Side-chain edits in a minibinder against a 2Fe-2S ferredoxin-type protein

The target was a 2Fe-2S ferredoxin-type domain-containing protein from Pseudomonadota.

Target sequence: MTTIHFQSPSGEVTTLKGVVGQSIMELATSNGVSAIEADCGGACACATCHVIVDQSWTERLPAPGVMERDMLDFVAEPTSTSRLSCQLHITDDHDGLLLHLPSKQS

Starting binder sequence: KRKRRRLFRRLLRKAHRVLKKYFGISYSDEEMEEFGRLFEELMPDKSYHRIINIIFPILYQFRQKNGRDPTPEEAARELVRKYLNR

Folding the sequences together gives this model.
């Protein structure tokens, strides 16, 4: 089990436990994190699963692939640590991962 | 404004390149202009990023359901049905 923290723009933190191999988007949506809309159901055909990786975690995640980088151009409020949560799959190295939820997906 | 419309066209062309590269969805230049015109007209109060993020799921879902890609007009009808509640 891997613990993932989702922090809202208001500062409220939702803490969920996920399994290795599960995407962050799947964890969030199955547990009612409404800030992640996931209109495409995880096919990476949209940019509505946007999350912002906390600065303390940026070097501990794999770099985004080419498709994710291309799709990040369509995120409404991009940051230097923006990722698409459907492309982030949980590993044992992610225990304690802190993600910030954007105020809007588009 | 003319600057905003130029930005939208640039964003739409970038979206088209992504659709071709990753999903094999290709439209003619005329079809792409019709996409832009129809979706901008139907959502005049939405940001261009919002418009693009509505287009992508419409195309994906249409293909999954119908086994082909929609025309711009078909995509616009899906927009009205799914997002404008008509």
């Amino acid at each position: 089990m891997t613990t993932i923290h989702f922090q809202s723009p208001s500062g409220e933190v939702t803490t969920l436990k996920g399994v290795v191999g599960q995407s962050i988007m799947e964890l969030a949506t199955s547990n009612g994190v409404s800030a992640i809309e996931a209109d495409c159901g995880g096919a990476c055909a949209c940019a509505t699963c946007h999350v912002i990786v906390d600065q303390s975690w940026t070097e501990r995640l794999p770099a985004p692939g080419v498709m994710e980088r291309d799709m990040l151009d369509f995120v409404a409020e991009p940051t230097s640590t923006s990722r698409l949560s459907c492309q982030l799959h949980i590993t044992d190295d992610h225990d304690g991962l802190l993600l910030h939820l954007p105020s809007k997906q588009s | 404004k003319r600057k905003r419309r130029r930005l939208f066209r640039r964003l739409l062309r970038k979206a088209h390149r992504v659709l071709k590269k990753y999903f094999g969805i290709s439209y003619s230049d005329e079809e792409m202009e019709e996409f832009g015109r129809l979706f901008e007209e139907l959502m005049p109060d939405k940001s261009y990023h919002r418009i693009i993020n509505i287009i992508f799921p419409i195309l994906y879902q249409f293909r999954q359901k119908n086994g082909r890609d929609p025309t711009p007009e078909e995509a616009a009808r899906e927009l009205v049905r799914k997002y404008l509640n008509r």

All structures and binding outcomes described here were predicted by computation, and none was measured in an experiment.

1. The edit I52Y, in binder helix 3, decreased predicted affinity relative to the starting design, which remained the parent sequence. Ile52 had rested against target Phe74. Tyrosine kept that contact, reached target Ala45 and Met71, and hydrogen-bonded to the Ala45 backbone, but binder Phe56 lost its hold on Met71 and Phe74. The larger side chain probably made its new contacts by crowding out a neighbour.

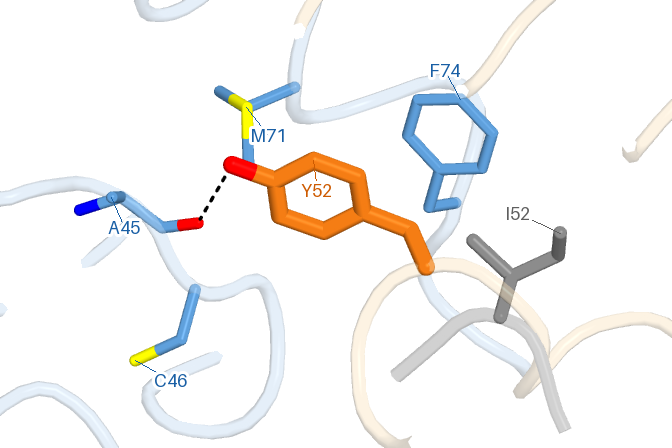
The I52Y site, with the old side chain in gray, the new one in orange, and target Ala45, Cys46, Met71 and Phe74 in blue. Here and below, any dashes link polar atoms that lie close in one sampled model; only those that persist from model to model count as bonds in the text.

2. K14R, in helix 1, was predicted to be neutral and was not kept. Lysine and arginine each formed a salt bridge with target Asp73 and lay against Asp73 and Phe74. Both carry a positive charge at the end of a long, flexible chain, which may explain why they were interchangeable.

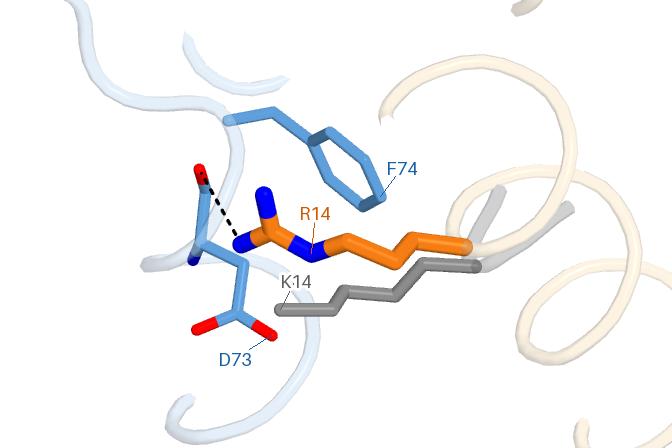
K14R beside target Asp73 and Phe74.

3. With H49Y and F56M together in helix 3, computed binding went up, and this mutant became the parent sequence. His49 had touched target Phe74 and Ala76, and the larger tyrosine added Val75. Met56 retained the contacts of Phe56 with target Met71 and Phe74 while giving up Ala45 and Cys46. Binder Arg50 also gained a salt bridge with target Asp39. Wider coverage by the ring or a better fit of the flexible methionine could have helped, but the two effects were not separated.

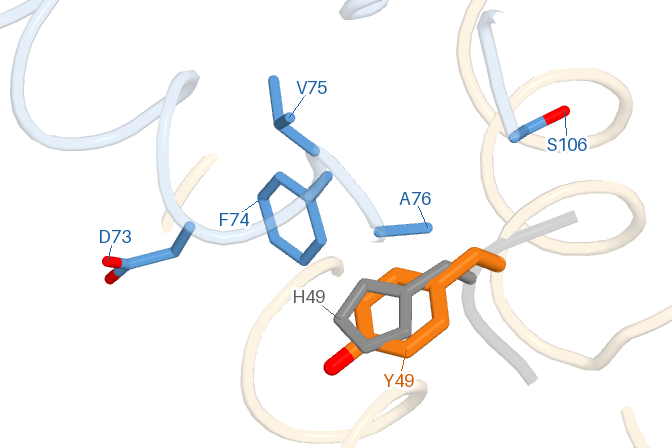
H49Y with target Asp73, Phe74, Val75, Ala76 and Ser106.

4. The mutant carrying A15M in helix 1 and N53Y in helix 3 was predicted to bind far worse and was discarded. In the parent sequence, the small Ala15 sat against target Phe74, and Asn53 hydrogen-bonded to the backbone of target Ala47 and Phe74. The mutant could not be placed reliably on the target, so its contacts were unknown. Added bulk at either site, or loss of the asparagine amide, could have been responsible.

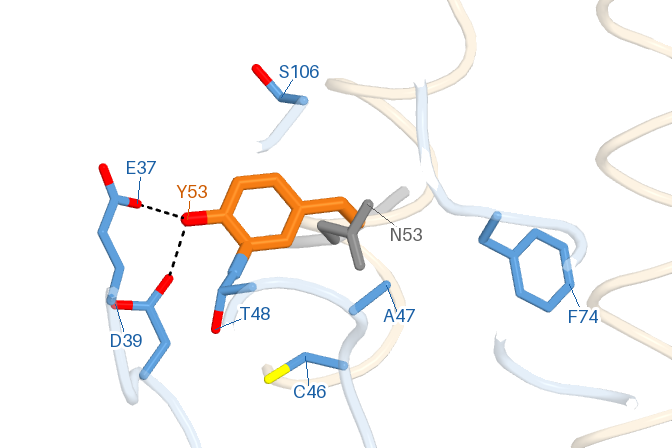
N53Y amid target residues including Ala47, Thr48 and Phe74.

5. Combining L11Y in helix 1 with Y60L in helix 3 lowered predicted affinity, and neither edit was retained. Binder position 11 only grazed target Phe74, whether as leucine or tyrosine. Tyr60 had covered target Ala43 and Ala45, whereas leucine reached only Ala45, and binder Met56 traded target Phe74 for Ala45. A shorter side chain at position 60 may have covered the alanine patch less well, although L11Y could also have contributed.

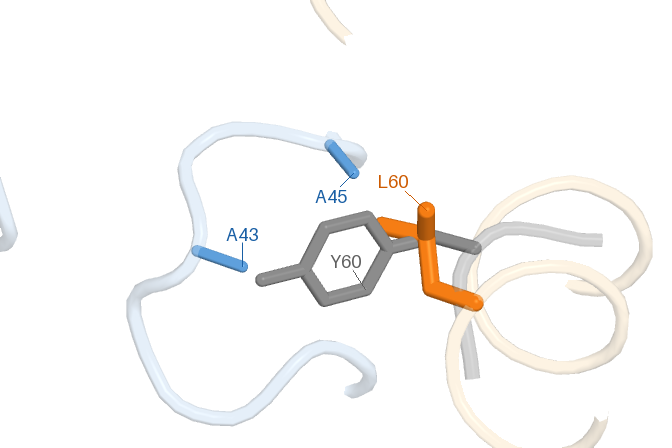
Y60L next to target Ala43 and Ala45.

6. F23P in helix 1 and Y49L in helix 3 were together predicted to be strongly deleterious, so the parent sequence stood. Phe23 had contacted target Ala45, but proline made no lasting contact. Leu49 kept target Phe74 and Ala76 and lost Val75. Binder Val18 shifted from target Phe74 to Asp70, while binder Tyr22 lost its packing against Asp70 and its hydrogen bond to the target Val66 backbone. Proline lacks the backbone NH used in helical hydrogen bonding and may have distorted this part of helix 1.

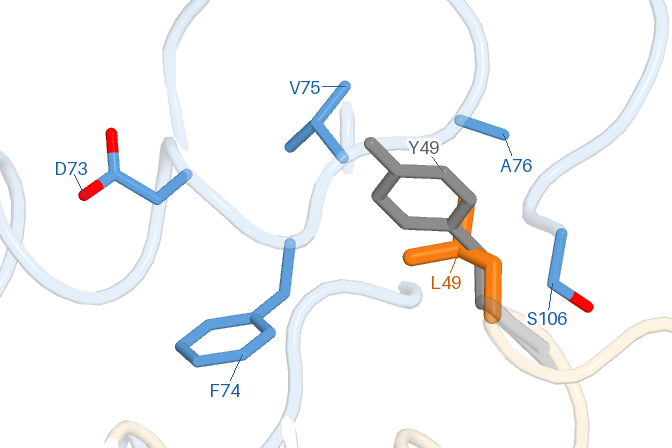
Y49L with target Asp73, Phe74, Val75, Ala76 and Ser106.

7. On its own, K14H in helix 1 sent computed binding sharply down and was dropped. Lys14 had paired with the carboxylate of target Asp73 and leaned on Phe74, but no trustworthy bound arrangement emerged for the mutant. Histidine is shorter and mostly uncharged at neutral pH. Since arginine had been tolerated, this position probably needed reach, positive charge or both.

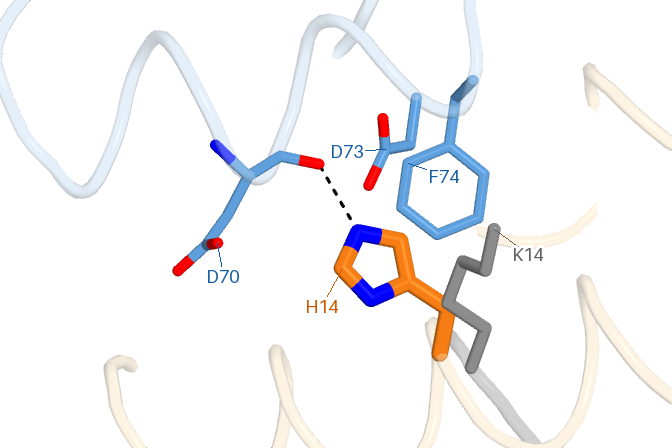
K14H near target Asp70, Asp73 and Phe74.

8. Y22G in helix 1, paired with the reversion M56F in helix 3, greatly decreased predicted affinity, and the mutant was set aside. Tyr22 had nestled against target Val66, Met67 and Asp70, hydrogen-bonding to Asp70 and to the backbone of Val66 and Met67. Glycine merely brushed Met67. Phe56 regained target Ala45 and binder Val18 picked up Asp70, while binder Tyr49 lost target Val75. Replacing a well-connected ring with a poor helix former was a plausible cause, though the reversion may have shared the cost.

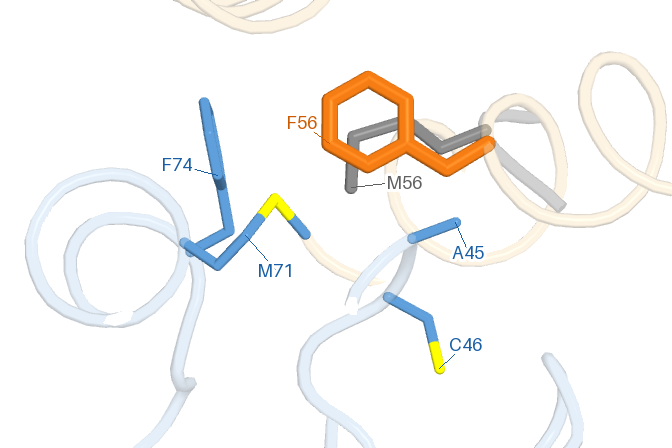
M56F among target Ala45, Cys46, Met71 and Phe74.

9. A mutant with Y22H and Y49N was predicted to bind worse and was not carried forward. His22 preserved the packing on target Val66, Met67 and Asp70 and the hydrogen bond to Asp70, but not the bonds to the backbone. Asn49 exchanged the tyrosine's packing on target Phe74, Val75 and Ala76 for a hydrogen bond to the Phe74 backbone, and binder Val18 gained contact with Asp70. The new polar contact may have been poor compensation for the nonpolar surface left uncovered.

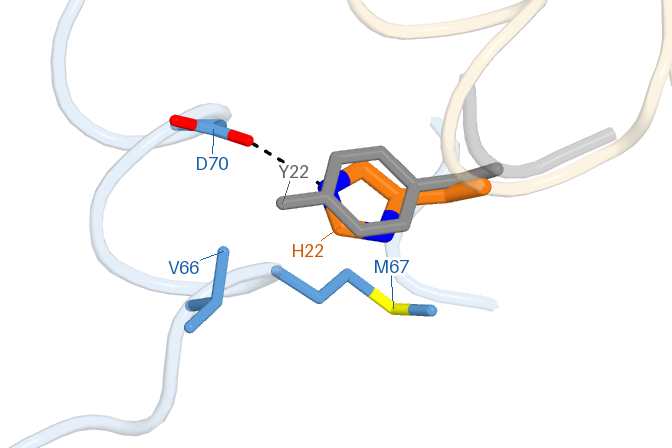
Y22H beside target Val66, Met67 and Asp70.

10. When Y22F and Y49R were made at the same binder positions, computed binding went far down, leaving the parent sequence unchanged. Phe22 still lay on target Val66, Met67 and Asp70 but, lacking a hydroxyl, made no hydrogen bonds to them. Arg49 touched target Phe74 and bonded to the Asp73 backbone, abandoning Val75 and Ala76. Binder Val18 and Met56 also came away from Phe74. The decline could have reflected lost polar anchoring, looser packing around that ring, or both.

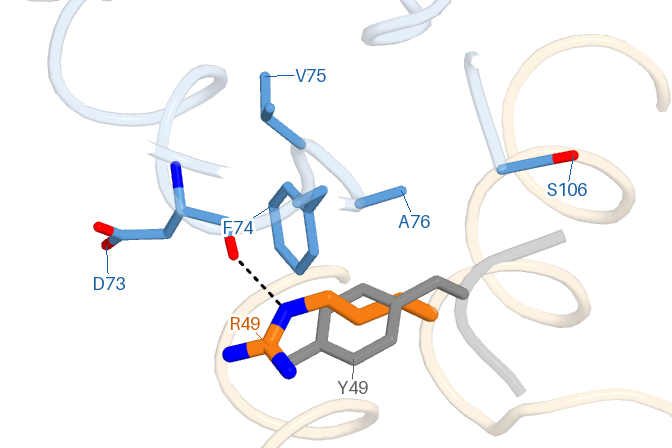
Y49R with target Asp73, Phe74, Val75, Ala76 and Ser106.

11. Y48P, in helix 3, increased predicted affinity and entered the parent sequence. Neither tyrosine nor proline made a persistent contact with the target, and the only gain was between binder Val18 and target Asp70. That contact had also appeared in poorer mutants, so it did not explain the result. Proline restricts the backbone and may have helped to position the helix carrying binder Tyr49.

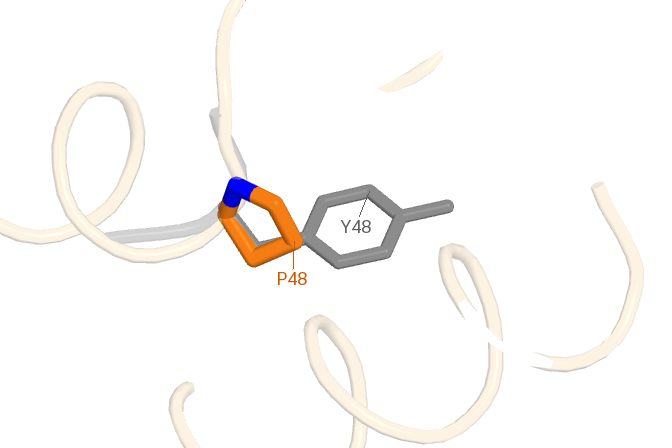
Y48P, with no target residue close enough to be drawn.

12. After P57T in helix 3, computed binding was essentially unchanged, and the parent sequence was retained. Pro57 had contacted target Asp39, Cys40 and Cys46, whereas threonine touched only Asp39. Binder Tyr49 gained target Ser106, and binder Val18 lost target Asp70 and Met71. The proline's contacts with the cysteines therefore seemed dispensable.

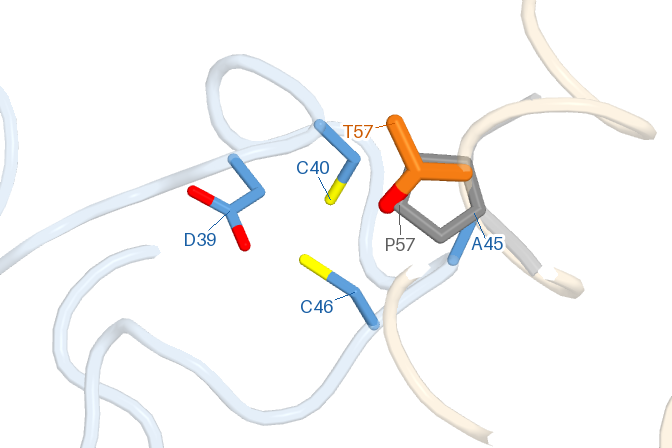
P57T near target Asp39, Cys40, Ala45 and Cys46.

13. F35I in helix 2, combined with P57T, was predicted to be beneficial, and both edits passed into the parent sequence. Binder position 35 stayed off the target before and after. Thr57 kept target Asp39 and Cys40 but not Cys46. Binder Lys14 lost its packing on target Asp73, as did binder Val18 on target Asp70 and Met71, so the contacts offered no explanation. Because P57T alone had been neutral in the same parent sequence, the gain pointed to F35I, at least alongside Thr57, perhaps through altered packing within the binder.

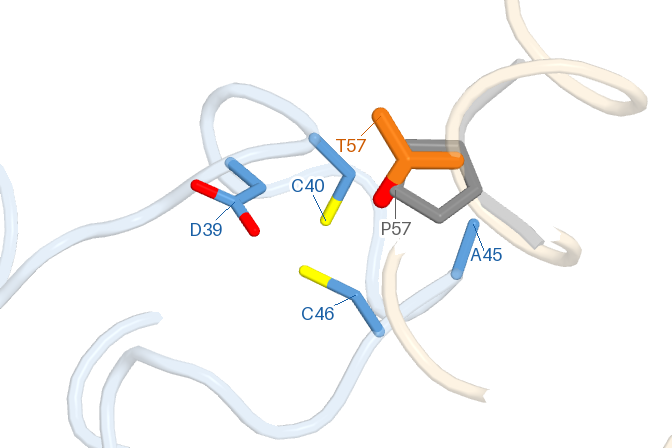
P57T with target Asp39, Cys40, Ala45 and Cys46 around it.

14. With F23I in helix 1 and Y60R in helix 3, predicted affinity decreased, and the pair was dropped. Phe23 had spanned target Ala45 and Met67, but isoleucine scarcely reached Ala45, and neighbouring binder Tyr22 lost its hydrogen bonds to the backbone of target Val66 and Met67. Arg60 maintained the tyrosine's contacts with target Ala43 and Ala45. The Phe23 ring may have braced Tyr22, although placing a charge beside the alanines could also have been costly.

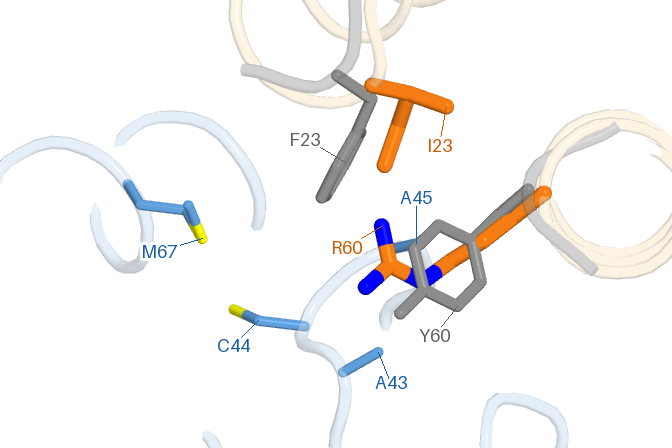
Y60R and F23I with target Ala43, Cys44, Ala45 and Met67.

15. The T57Y mutant was predicted to bind worse, so threonine stayed. Tyrosine touched the same target residues, Asp39 and Cys40, but binder Gln61, one turn along helix 3, lost its hydrogen bond to the Asp39 backbone. As proline and threonine had both been accommodated, the bulky ring probably held Gln61 away from this target loop.

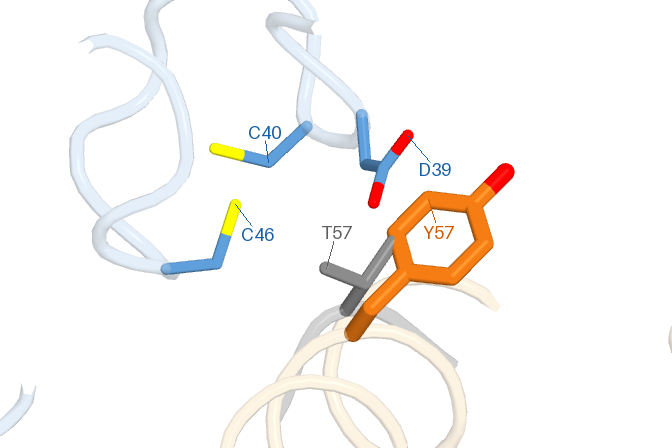
T57Y beside target Asp39, Cys40 and Cys46.

16. L11F and V18R, both in helix 1, brought computed binding down and were not kept. Leu11 had packed against target Phe74, while phenylalanine only skimmed Asp73 and Phe74. Arg18 kept the valine's contact with Phe74 and added packing on target Asp70 and Met71, a hydrogen bond to the Asp70 backbone and a salt bridge with Asp73. Binder Lys14 also regained packing on Asp73. The added contacts did not account for the decline, which may have come from partly burying a charge or from a poorer fit at position 11.

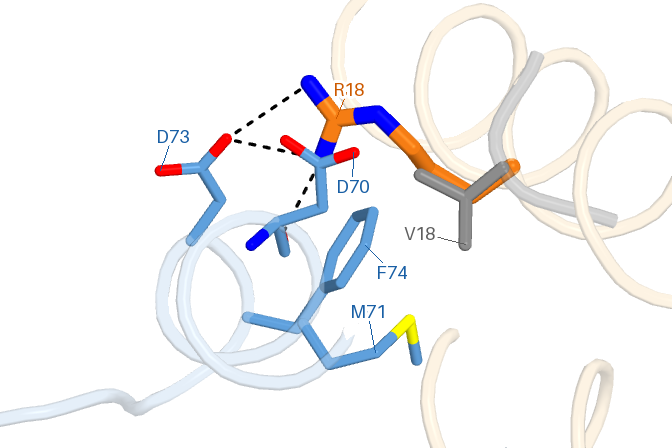
V18R among target Asp70, Met71, Asp73 and Phe74.

17. Y22H together with the reversion T57P was predicted to be neutral, and the parent sequence stood. His22 again lost the backbone hydrogen bonds while keeping the packing on target Val66, Met67 and Asp70 and the bond to Asp70. Pro57 recovered target Cys46, and binder Val18 and Asn53 gained packing on target Asp70 and Ala47, respectively. Given the earlier similarity of proline and threonine, histidine appeared to be an adequate substitute, suggesting that Y49N had been the main liability in mutant 9.

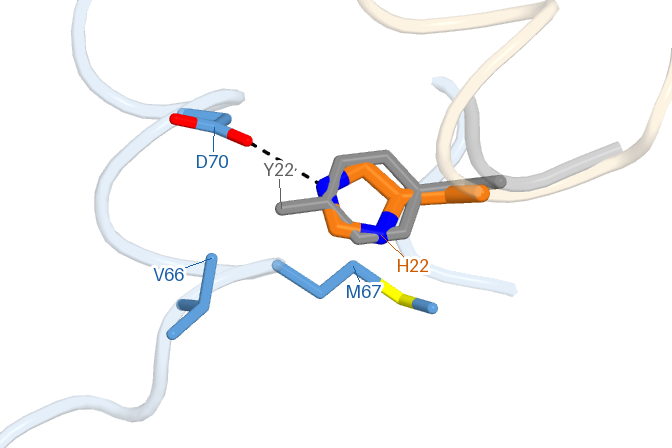
Y22H with target Val66, Met67 and Asp70.

The best design overall was mutant 13, which carried F35I, Y48P, H49Y, F56M and P57T. It was predicted to bind far better than the starting design, and its interface was modelled with confidence.

Final binder sequence: KRKRRRLFRRLLRKAHRVLKKYFGISYSDEEMEEIGRLFEELMPDKSPYRIINIIMTILYQFRQKNGRDPTPEEAARELVRKYLNR

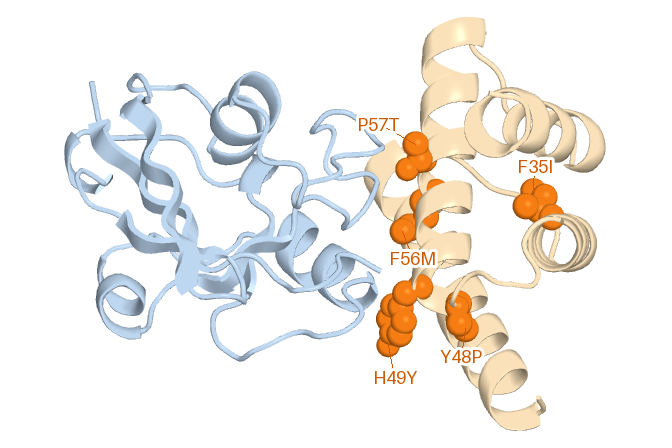
The whole final complex, with the target in pale blue, the binder in pale orange and the side chains that differ from the start as orange spheres.

The predictions favored a binder that enclosed target Phe74 in largely nonpolar packing, supplied by Leu11, Ala15 and Val18 on helix 1 and by Tyr49, Ile52 and Met56 on helix 3. Tyrosine at 49 with methionine at 56 was the preferred pairing, extending this patch to target Val75, Ala76 and Met71. Aromatic rings at binder positions 23 and 60 covered the surface around target Ala45.

Around that packing, the predictions favored a long, positive side chain at binder position 14 for target Asp73, and a hydrogen-bonding ring at position 22, tyrosine or histidine, for target Asp70. Binder position 57 suited a compact residue such as threonine or proline. The best design also used the amides of Asn53 and Gln61 to engage the target backbone, and had salt bridges from Lys21 to target Asp70 and from Arg50 to target Glu37 and Asp39, although positions 21, 50 and 61 were never varied. Binder Pro48 and Ile35 were favored despite making no sustained contact with the target.

The predictions disfavored histidine at binder position 14 and tyrosine at 52 or 57, where the added bulk came with the loss of a neighbour's contacts. Less certainly, because the edits came in pairs, they argued against enlarging positions 15 and 53, putting a charge at 18, stripping the hydrogen-bonding group from 22, or removing the rings at 23, 49 and 60.